A tryptophan near the N-terminus marked the binding site on the target, a DUF7832 domain-containing protein from Gammaproteobacteria. Around it lay other aromatic residues and several acidic side chains. The starting design was a 91-residue minibinder. All structures and binding effects were evaluated computationally, and none was measured.

Target sequence: MKYDDASWHYGTDDFGELPEINGFTHTGTFVAWAMLNGLAGQLHTEEWSEEIDKLRARQLTPAEFFRNNCDGKFTDEDLNDVGNNFAVSFFEESYFGLYAEAADPNDEFENIYEIPSNWETYDKVAAEIDNAFKHWKKENL

Starting binder sequence: MIKSRSLSELMQENEAKGINAMVFLIVVKAKSPEELKKALEKIKEILKDYKVLELVSVSENEKEIRIIFLVKNKKGKPMFIQFTIIKVKKQ

Predicted structure:
Amino acid sequence: MKYDDASWHYGTDDFGELPEINGFTHTGTFVAWAMLNGLAGQLHTEEWSEEIDKLRARQLTPAEFFRNNCDGKFTDEDLNDVGNNFAVSFFEESYFGLYAEAADPNDEFENIYEIPSNWETYDKVAAEIDNAFKHWKKENL
Amino acid sequence: MIKSRSLSELMQENEAKGINAMVFLIVVKAKSPEELKKALEKIKEILKDYKVLELVSVSENEKEIRIIFLVKNKKGKPMFIQFTIIKVKKQ
Repeated sequence: MKYDDASWHYGTDDFGELPEINGFTHTGTFVAWAMLNGLAGQLHTEEWSEEIDKLRARQLTPAEFFRNNCDGKFTDEDLNDVGNNFAVSFFEESYFGLYAEAADPNDEFENIYEIPSNWETYDKVAAEIDNAFKHWKKENL
Repeated sequence: MIKSRSLSELMQENEAKGINAMVFLIVVKAKSPEELKKALEKIKEILKDYKVLELVSVSENEKEIRIIFLVKNKKGKPMFIQFTIIKVKKQ
């Protein structure tokens, strides 16, 4: 199962003049959170463990990690079983709204693609993903 | 009845067919019933810039309403637009 692909977003004319990396930010933030919270699939833990270390050290952004290591493609191969069980409900049903609300609470940007691709965005969004995952675990584990 | 379909399902179907349809995500906040009406009017205004081909999905949970349209943009290219209307939780 493929959850999202950055090329679905930056490939449209409606994306405008934004940097291509801005199409990676929303999903890259979730993927980075999953990598840093014990939900990484074996592909990442076995073949890309150094890249997770760089991510943990903030040596690259979540969007850059997603581009470099996932080619902008977020699939069920990126997550372990717990991660996929969470993503099937949360990412598919709630994440984009949560991302926009957490990252841009005052509606400063015209669309989610304009939200800055940085660690400040990650920290705001990750706090809300943490809360959602905690509640999900209580209901599903 | 309109089925609830995810954006990822729609896009994976297009990829399997070799169709390069694209996606645009629009999030609108609606903190009250009056703001919900304004959100729906804003969606209608945004859609005026597109040729609407189909309303492909409507879904709702306690936090949001998600609406997916298949449209053609100004250059005649097919794309999905997902509108996410964030609802205000009661107290």

In the starting model, the binder's first helix and first strand met at target Trp8, and the strand continued past target His9, Phe96 and Tyr113. Every mutation was made in the binder, and each mutant was compared with the baseline, the best design up to that point.

S8D altered a serine in the first helix that rested against target Tyr3 and hydrogen-bonded to Glu92. Following this mutation, the binder was predicted to bind more weakly, and the baseline was retained. Asp8 made neither contact and sat near the like charge of target Glu92. The binder shifted, and its Glu15 and Met22 lost contact with target Trp8. Repulsion between the carboxylates was the likely cause.

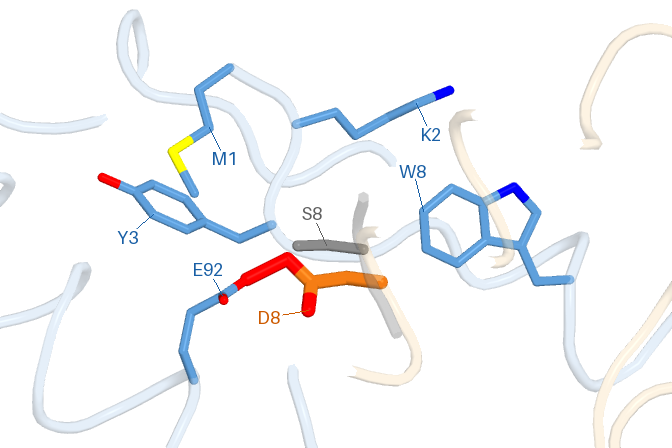
S8D near target Tyr3, Trp8 and Glu92, with the old side chain in gray, the new one in orange and target residues in blue. Only one of the repeated predictions is pictured each time, with dashes for its possible hydrogen bonds; the text follows the consensus of the predictions, so the two can differ.

E64A+R66W changed two residues of the third strand. Glu64 had grazed target Glu93, Ser94 and Gly97, while Arg66 lay against Glu93 and hydrogen-bonded to the backbone of Glu92 and Glu93. The pair weakened predicted binding and was dropped. Ala64 made no lasting contact, and Trp66 met target Glu93 without the hydrogen bonds. Removing a cation from this acidic surface was a plausible cost, although neither mutation was tested alone.

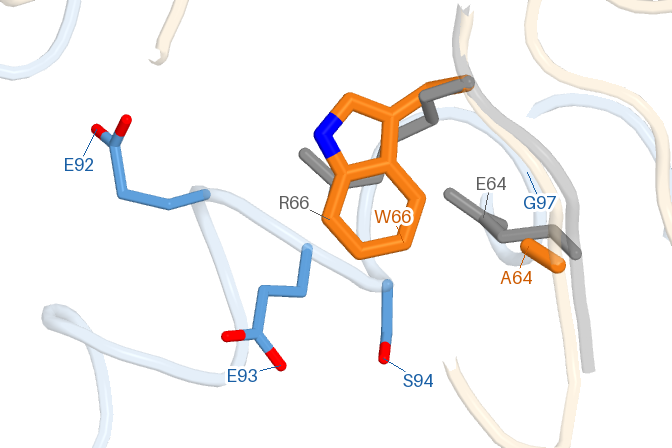
E64A+R66W beside target Glu92, Glu93, Ser94 and Gly97.

M11F+I86V replaced Met11, which contacted target Trp8, and Ile86, which contacted target Gly97 and Glu101. The computed comparison favored the baseline. Both new side chains kept the same partners, but the binder moved, and its Glu15 came away from target Trp8. The rigid phenyl ring may have fitted poorly beside the tryptophan, though the shorter Val86 could also have contributed.

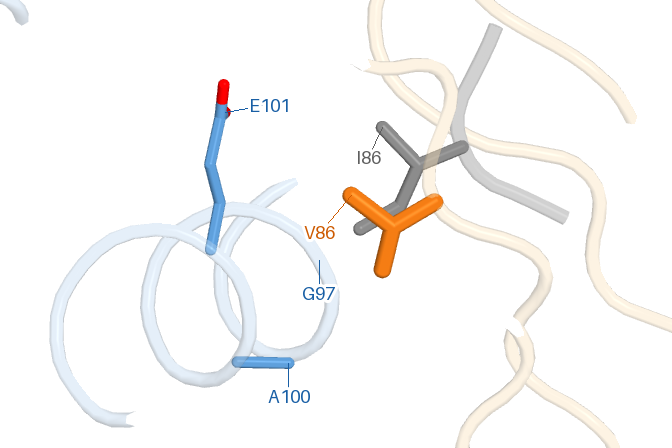
I86V beside target Gly97, Ala100 and Glu101.

F24L altered a first-strand residue that lay against target Asp14, Asn111 and Tyr113. Predicted binding improved, and this mutant became the baseline. Leu24 kept target Asp14 and Tyr113 but no longer reached Asn111. Binder Leu25 gained target His26 and lost Ile112, and the salt bridge from binder Lys77 to target Asp13 disappeared. The contacts did not readily explain the gain, but an aliphatic side chain may have let the strand settle better than a ring did.

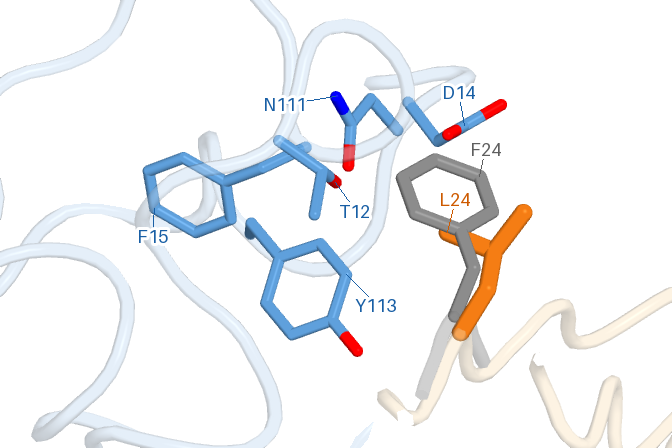
F24L among target Asp14, Phe15, Asn111 and Tyr113.

N14M+E64Q combined a change at Asn14, a helix residue without persistent target contact, with one at Glu64, which only brushed target Glu93, Ser94 and Gly97. Bearing these mutations, the binder was predicted to bind more strongly, and both were carried forward. Met14 remained clear of the target, whereas Gln64 lay against target Ser94 and hydrogen-bonded to its backbone. The amide probably helped by removing a negative charge near target Glu93 and supplying a donor, but its effect was not separated from that of Met14.

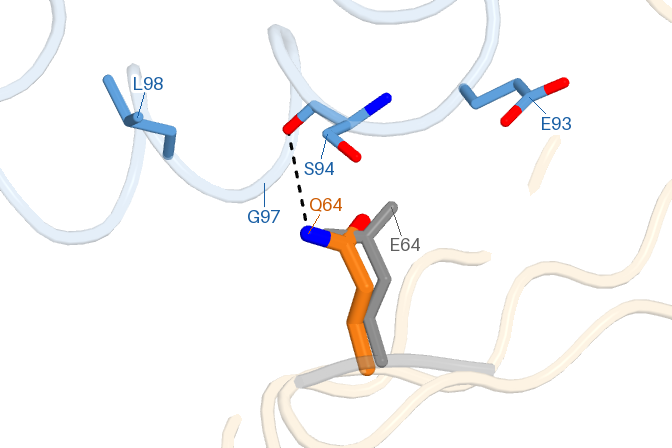
E64Q beside target Glu93, Ser94, Gly97 and Leu98.

M22L+L25K changed the first strand, where Met22 touched target Trp8 and Thr12, and Leu25 sat among target His9, His26, Phe96 and Tyr113. After these mutations, the binder was expected to bind more weakly, so neither was kept. Leu22 retained the methionine's partners. Lys25 preserved a backbone hydrogen bond to target Tyr113 and added a hydrogen bond to His26, but no longer packed against Tyr113. The new bond may not have repaid the cost of placing a charge in an aromatic pocket.

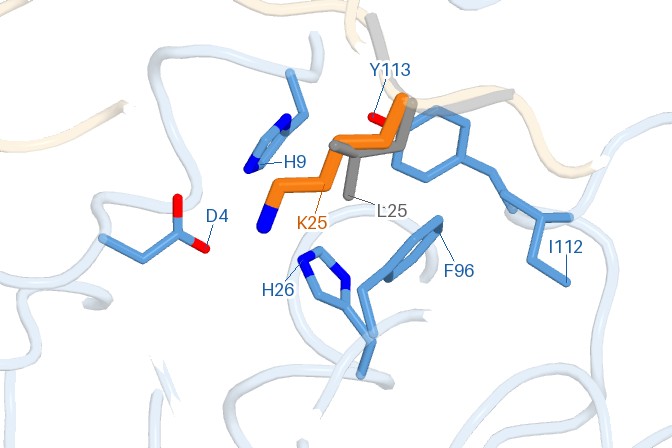
L25K among target His9, His26, Phe96, Ile112 and Tyr113.

S6Y+M22L paired the same change at Met22, beside target Trp8 and Thr12, with one at loop residue Ser6, which touched and hydrogen-bonded to target Glu92. The combination had no appreciable effect on predicted binding and was not adopted. Tyr6 lay across target Glu92 and Glu93 and hydrogen-bonded to the latter. Leu22 exchanged target Trp8 for Gly11, and binder Asn73 and Met79 lost their contacts with target Asp14. Gains and losses may have cancelled, or both mutations may have been neutral.

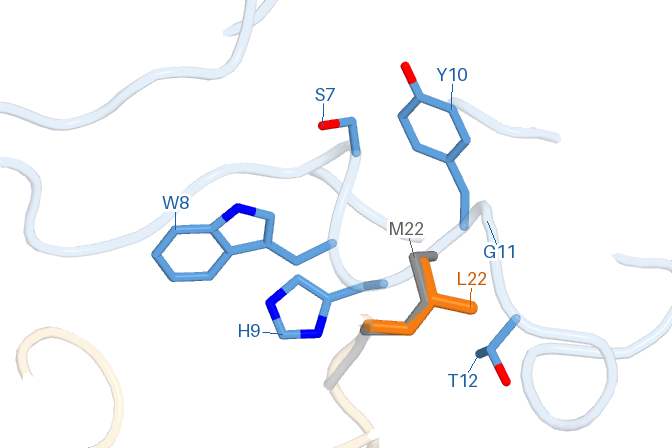
M22L beside target Trp8, His9, Gly11 and Thr12.

M79I+V88L exchanged hydrophobic residues at Met79, which rested on target Asp14, and Val88, which scarcely reached target Glu101. The predicted result was a tie, and the baseline stood. Ile79 maintained the contact with target Asp14, while Leu88 had no lasting partner. Both positions appeared to tolerate a conservative replacement.

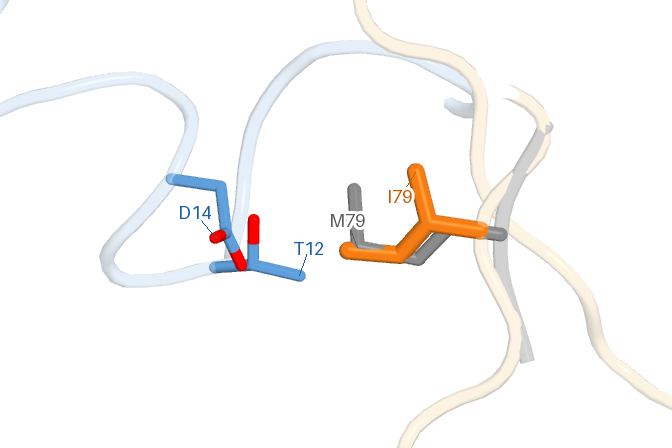
M79I beside target Thr12 and Asp14.

K42A+N73L replaced Lys42, a second-helix residue with no stable target contact, and Asn73, which hydrogen-bonded to target Asp14. Predicted binding deteriorated, and the mutant was set aside. Neither new residue engaged the target, and binder Met79 also lost target Asp14. Leucine cannot donate a side-chain hydrogen bond, so poorer support for that carboxylate was the likelier explanation.

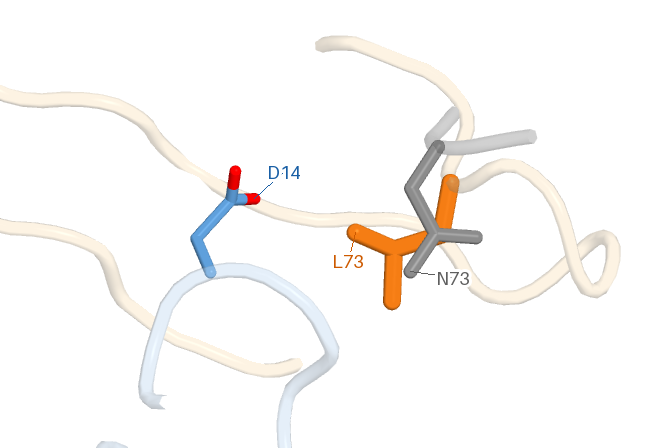
N73L near target Asp14.

L25I+I86V altered Leu25, in the pocket formed by target His9, His26, Phe96 and Tyr113, and Ile86, against target Gly97 and Glu101. Bearing both mutations, the binder had essentially unchanged predicted affinity, and the baseline was kept. Ile25 contacted target His9, Phe96 and Ile112 and retained the backbone bond to Tyr113, while Val86 kept its partners. The pocket apparently accepted another branched hydrophobic residue. The tolerance of Val86 here also pointed toward Phe11 as the liability in M11F+I86V.

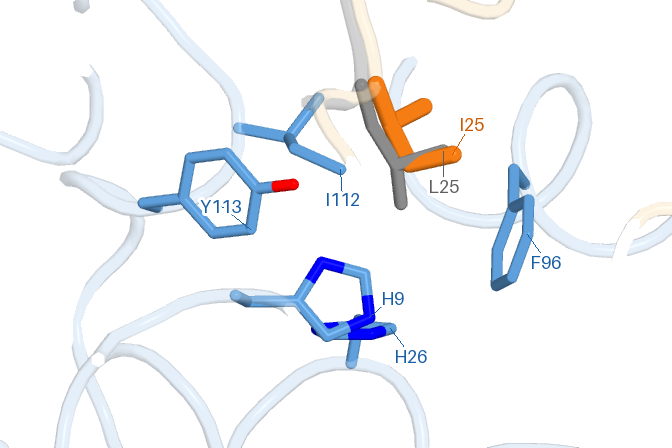
L25I among target His9, His26, Phe96, Ile112 and Tyr113.

M11A+L25K shortened Met11, beside target Trp8, and again replaced Leu25 in the aromatic pocket. Following these mutations, modelled binding was weaker, and both were discarded. Ala11 still touched target Trp8, but binder Met22 no longer did, and binder Asn73 lost its bond to target Asp14. Lys25 again hydrogen-bonded to target His26 without packing on Tyr113. Two declines with lysine, against a tie with isoleucine, suggested that position 25 needed a nonpolar residue, although each test included another mutation.

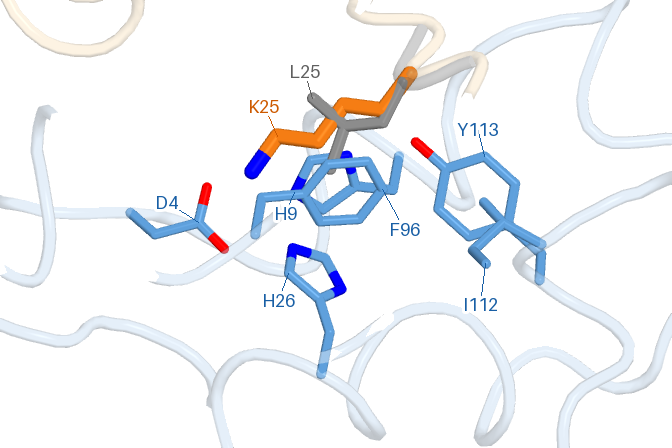
L25K with target Asp4, His9, His26, Phe96 and Tyr113.

Q12L changed a first-helix glutamine that had touched target Lys2 in the starting design but no longer did so in the baseline. The mutation left predicted binding about the same and was not retained. Leu12 likewise found no regular partner, consistent with a position at the margin of the interface.

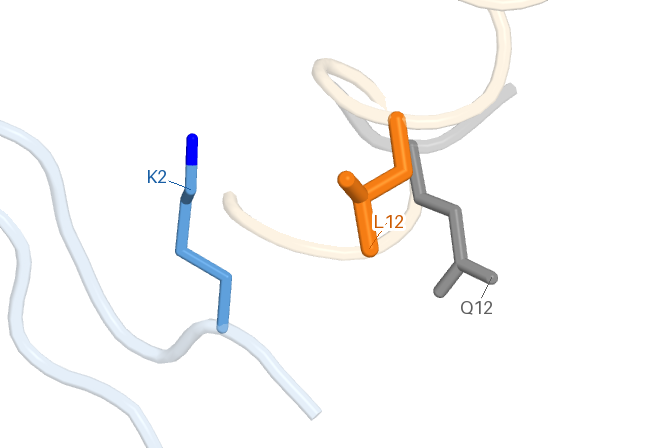
Q12L near target Lys2.

S6N replaced the loop serine that touched and hydrogen-bonded to target Glu92. Against the baseline, the prediction was a tie, so serine stayed. Asn6 remained against target Glu92 without the hydrogen bond, suggesting that this bond contributed little.

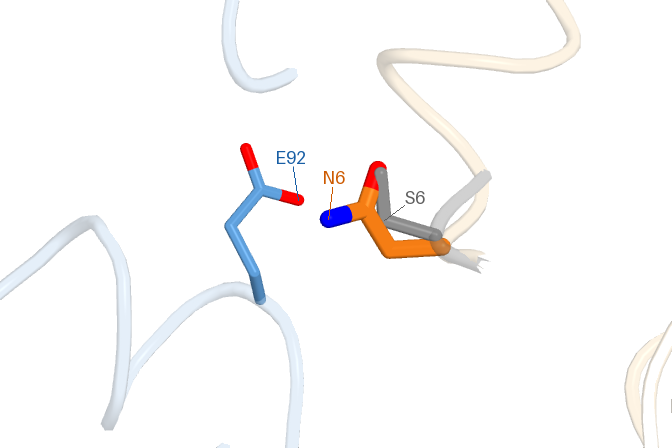
S6N beside target Glu92.

L24M+V88Y altered Leu24, which in this baseline rested on target Asp14, and Val88, at the fringe of target Glu101. Computed binding remained comparable, and the baseline was unchanged. Met24 only skimmed target Asp14 and Tyr113, and Tyr88 formed no persistent contact. Close packing at position 24 therefore seemed dispensable, in keeping with the idea that F24L had helped by removing the ring.

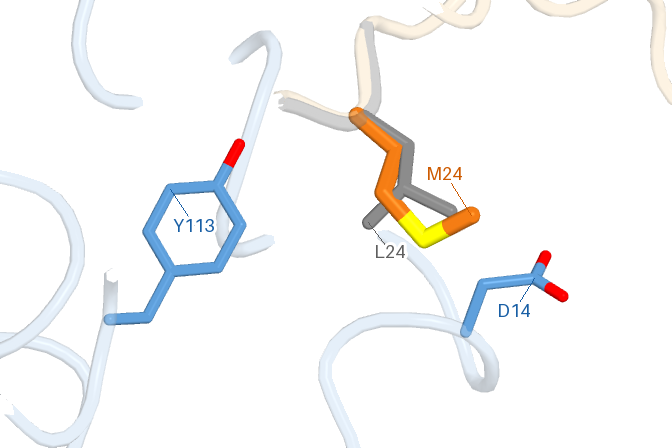
L24M beside target Asp14 and Tyr113.

K31M+N73L replaced Lys31, a loop residue with no sustained target contact, and Asn73, the hydrogen-bond donor to target Asp14. Bearing this pair, the binder was predicted to bind far less strongly, and it was not carried forward. Met31 stayed clear of the target, Leu73 only grazed target Asp14, and binder Tyr50 and Met79 both stopped packing against that aspartate. The repeated decline with Leu73 implicated the site around target Asp14. The larger drop may have reflected wider disruption there or the loss of Lys31's charge near an acidic target.

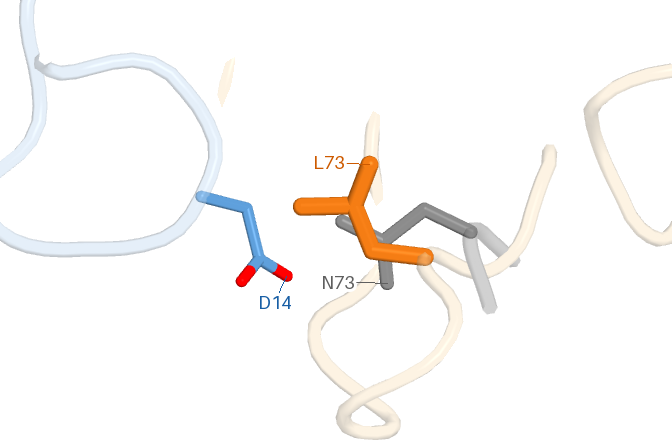
N73L next to target Asp14.

L7N changed a first-helix leucine in marginal contact with target Glu92 and Phe96. After this mutation, the binder was expected to bind about as strongly as before, and leucine was kept. Asn7 only brushed target Glu92, and the hydrogen bond from binder Gln64 moved from the backbone of target Ser94 to that of Glu93. The leucine had probably buried too little surface to matter.

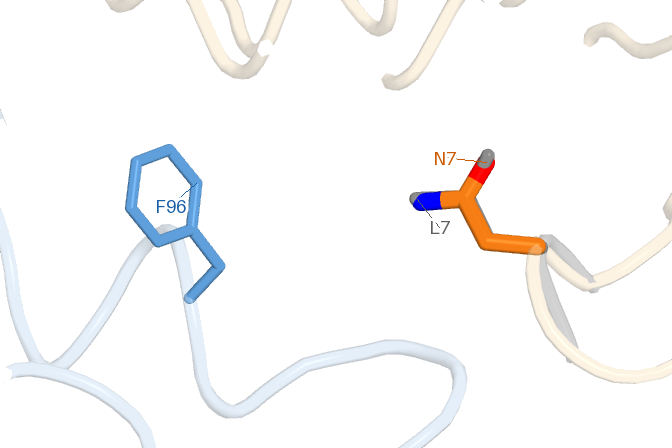
L7N near target Phe96.

S4K+S6Y altered the N-terminal loop, where Ser4 had no steady partner and Ser6 touched and hydrogen-bonded to target Glu92. The pair improved predicted binding and became the baseline. Lys4 formed a salt bridge with target Glu93, and Tyr6 lay over Glu92 and Glu93 with a hydrogen bond to Glu93. Because Tyr6 had made the same contacts in the neutral S6Y+M22L mutant, the salt bridge was a plausible source of the gain. Neither mutation was isolated, however, and Leu22 could have masked an earlier benefit.

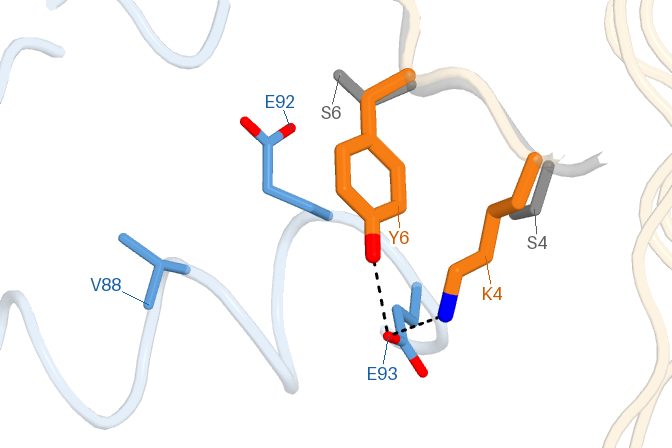
S4K+S6Y beside target Val88, Glu92 and Glu93.

The best design overall carried S4K+S6Y+N14M+F24L+E64Q. It was predicted to bind far more strongly than the starting design, and its interface was modelled with confidence.

Final binder sequence: MIKKRYLSELMQEMEAKGINAMVLLIVVKAKSPEELKKALEKIKEILKDYKVLELVSVSENEKQIRIIFLVKNKKGKPMFIQFTIIKVKKQ

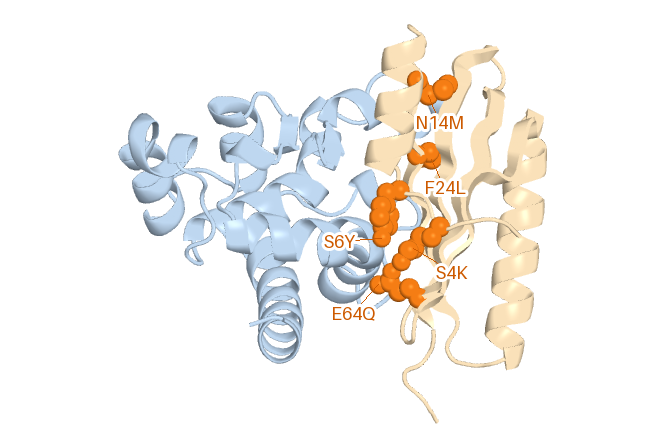
The final complex, with the target in pale blue, the binder in pale orange and side chains that differ from the start as orange spheres.

Overall, the predictions favored a nonpolar center bordered by hydrogen-bond donors and positive charges. Binder Met11, Met22 and Val23 covered target Trp8, and the backbones of Val23 and Leu25 bonded to target Trp8 and Tyr113. Position 25 favored leucine or isoleucine against target His9 and Phe96, while position 24 favored leucine or methionine over phenylalanine. Target Asp14 was best served by binder Asn73, together with Tyr50 and a hydrophobic residue at 79.

Along the acidic stretch from target Glu92 to Ser94, the preferred binder residues were Lys4, Tyr6, Ser8, Gln64 and Arg66. Binder Lys29 and Lys75 formed salt bridges with target Asp107 and Asp13, but were never varied. Positions 7, 12 and 88 appeared permissive. The predictions argued against aspartate at 8 and, on evidence from paired mutations, against lysine at 25, leucine at 73, phenylalanine at 11 and tryptophan at 66.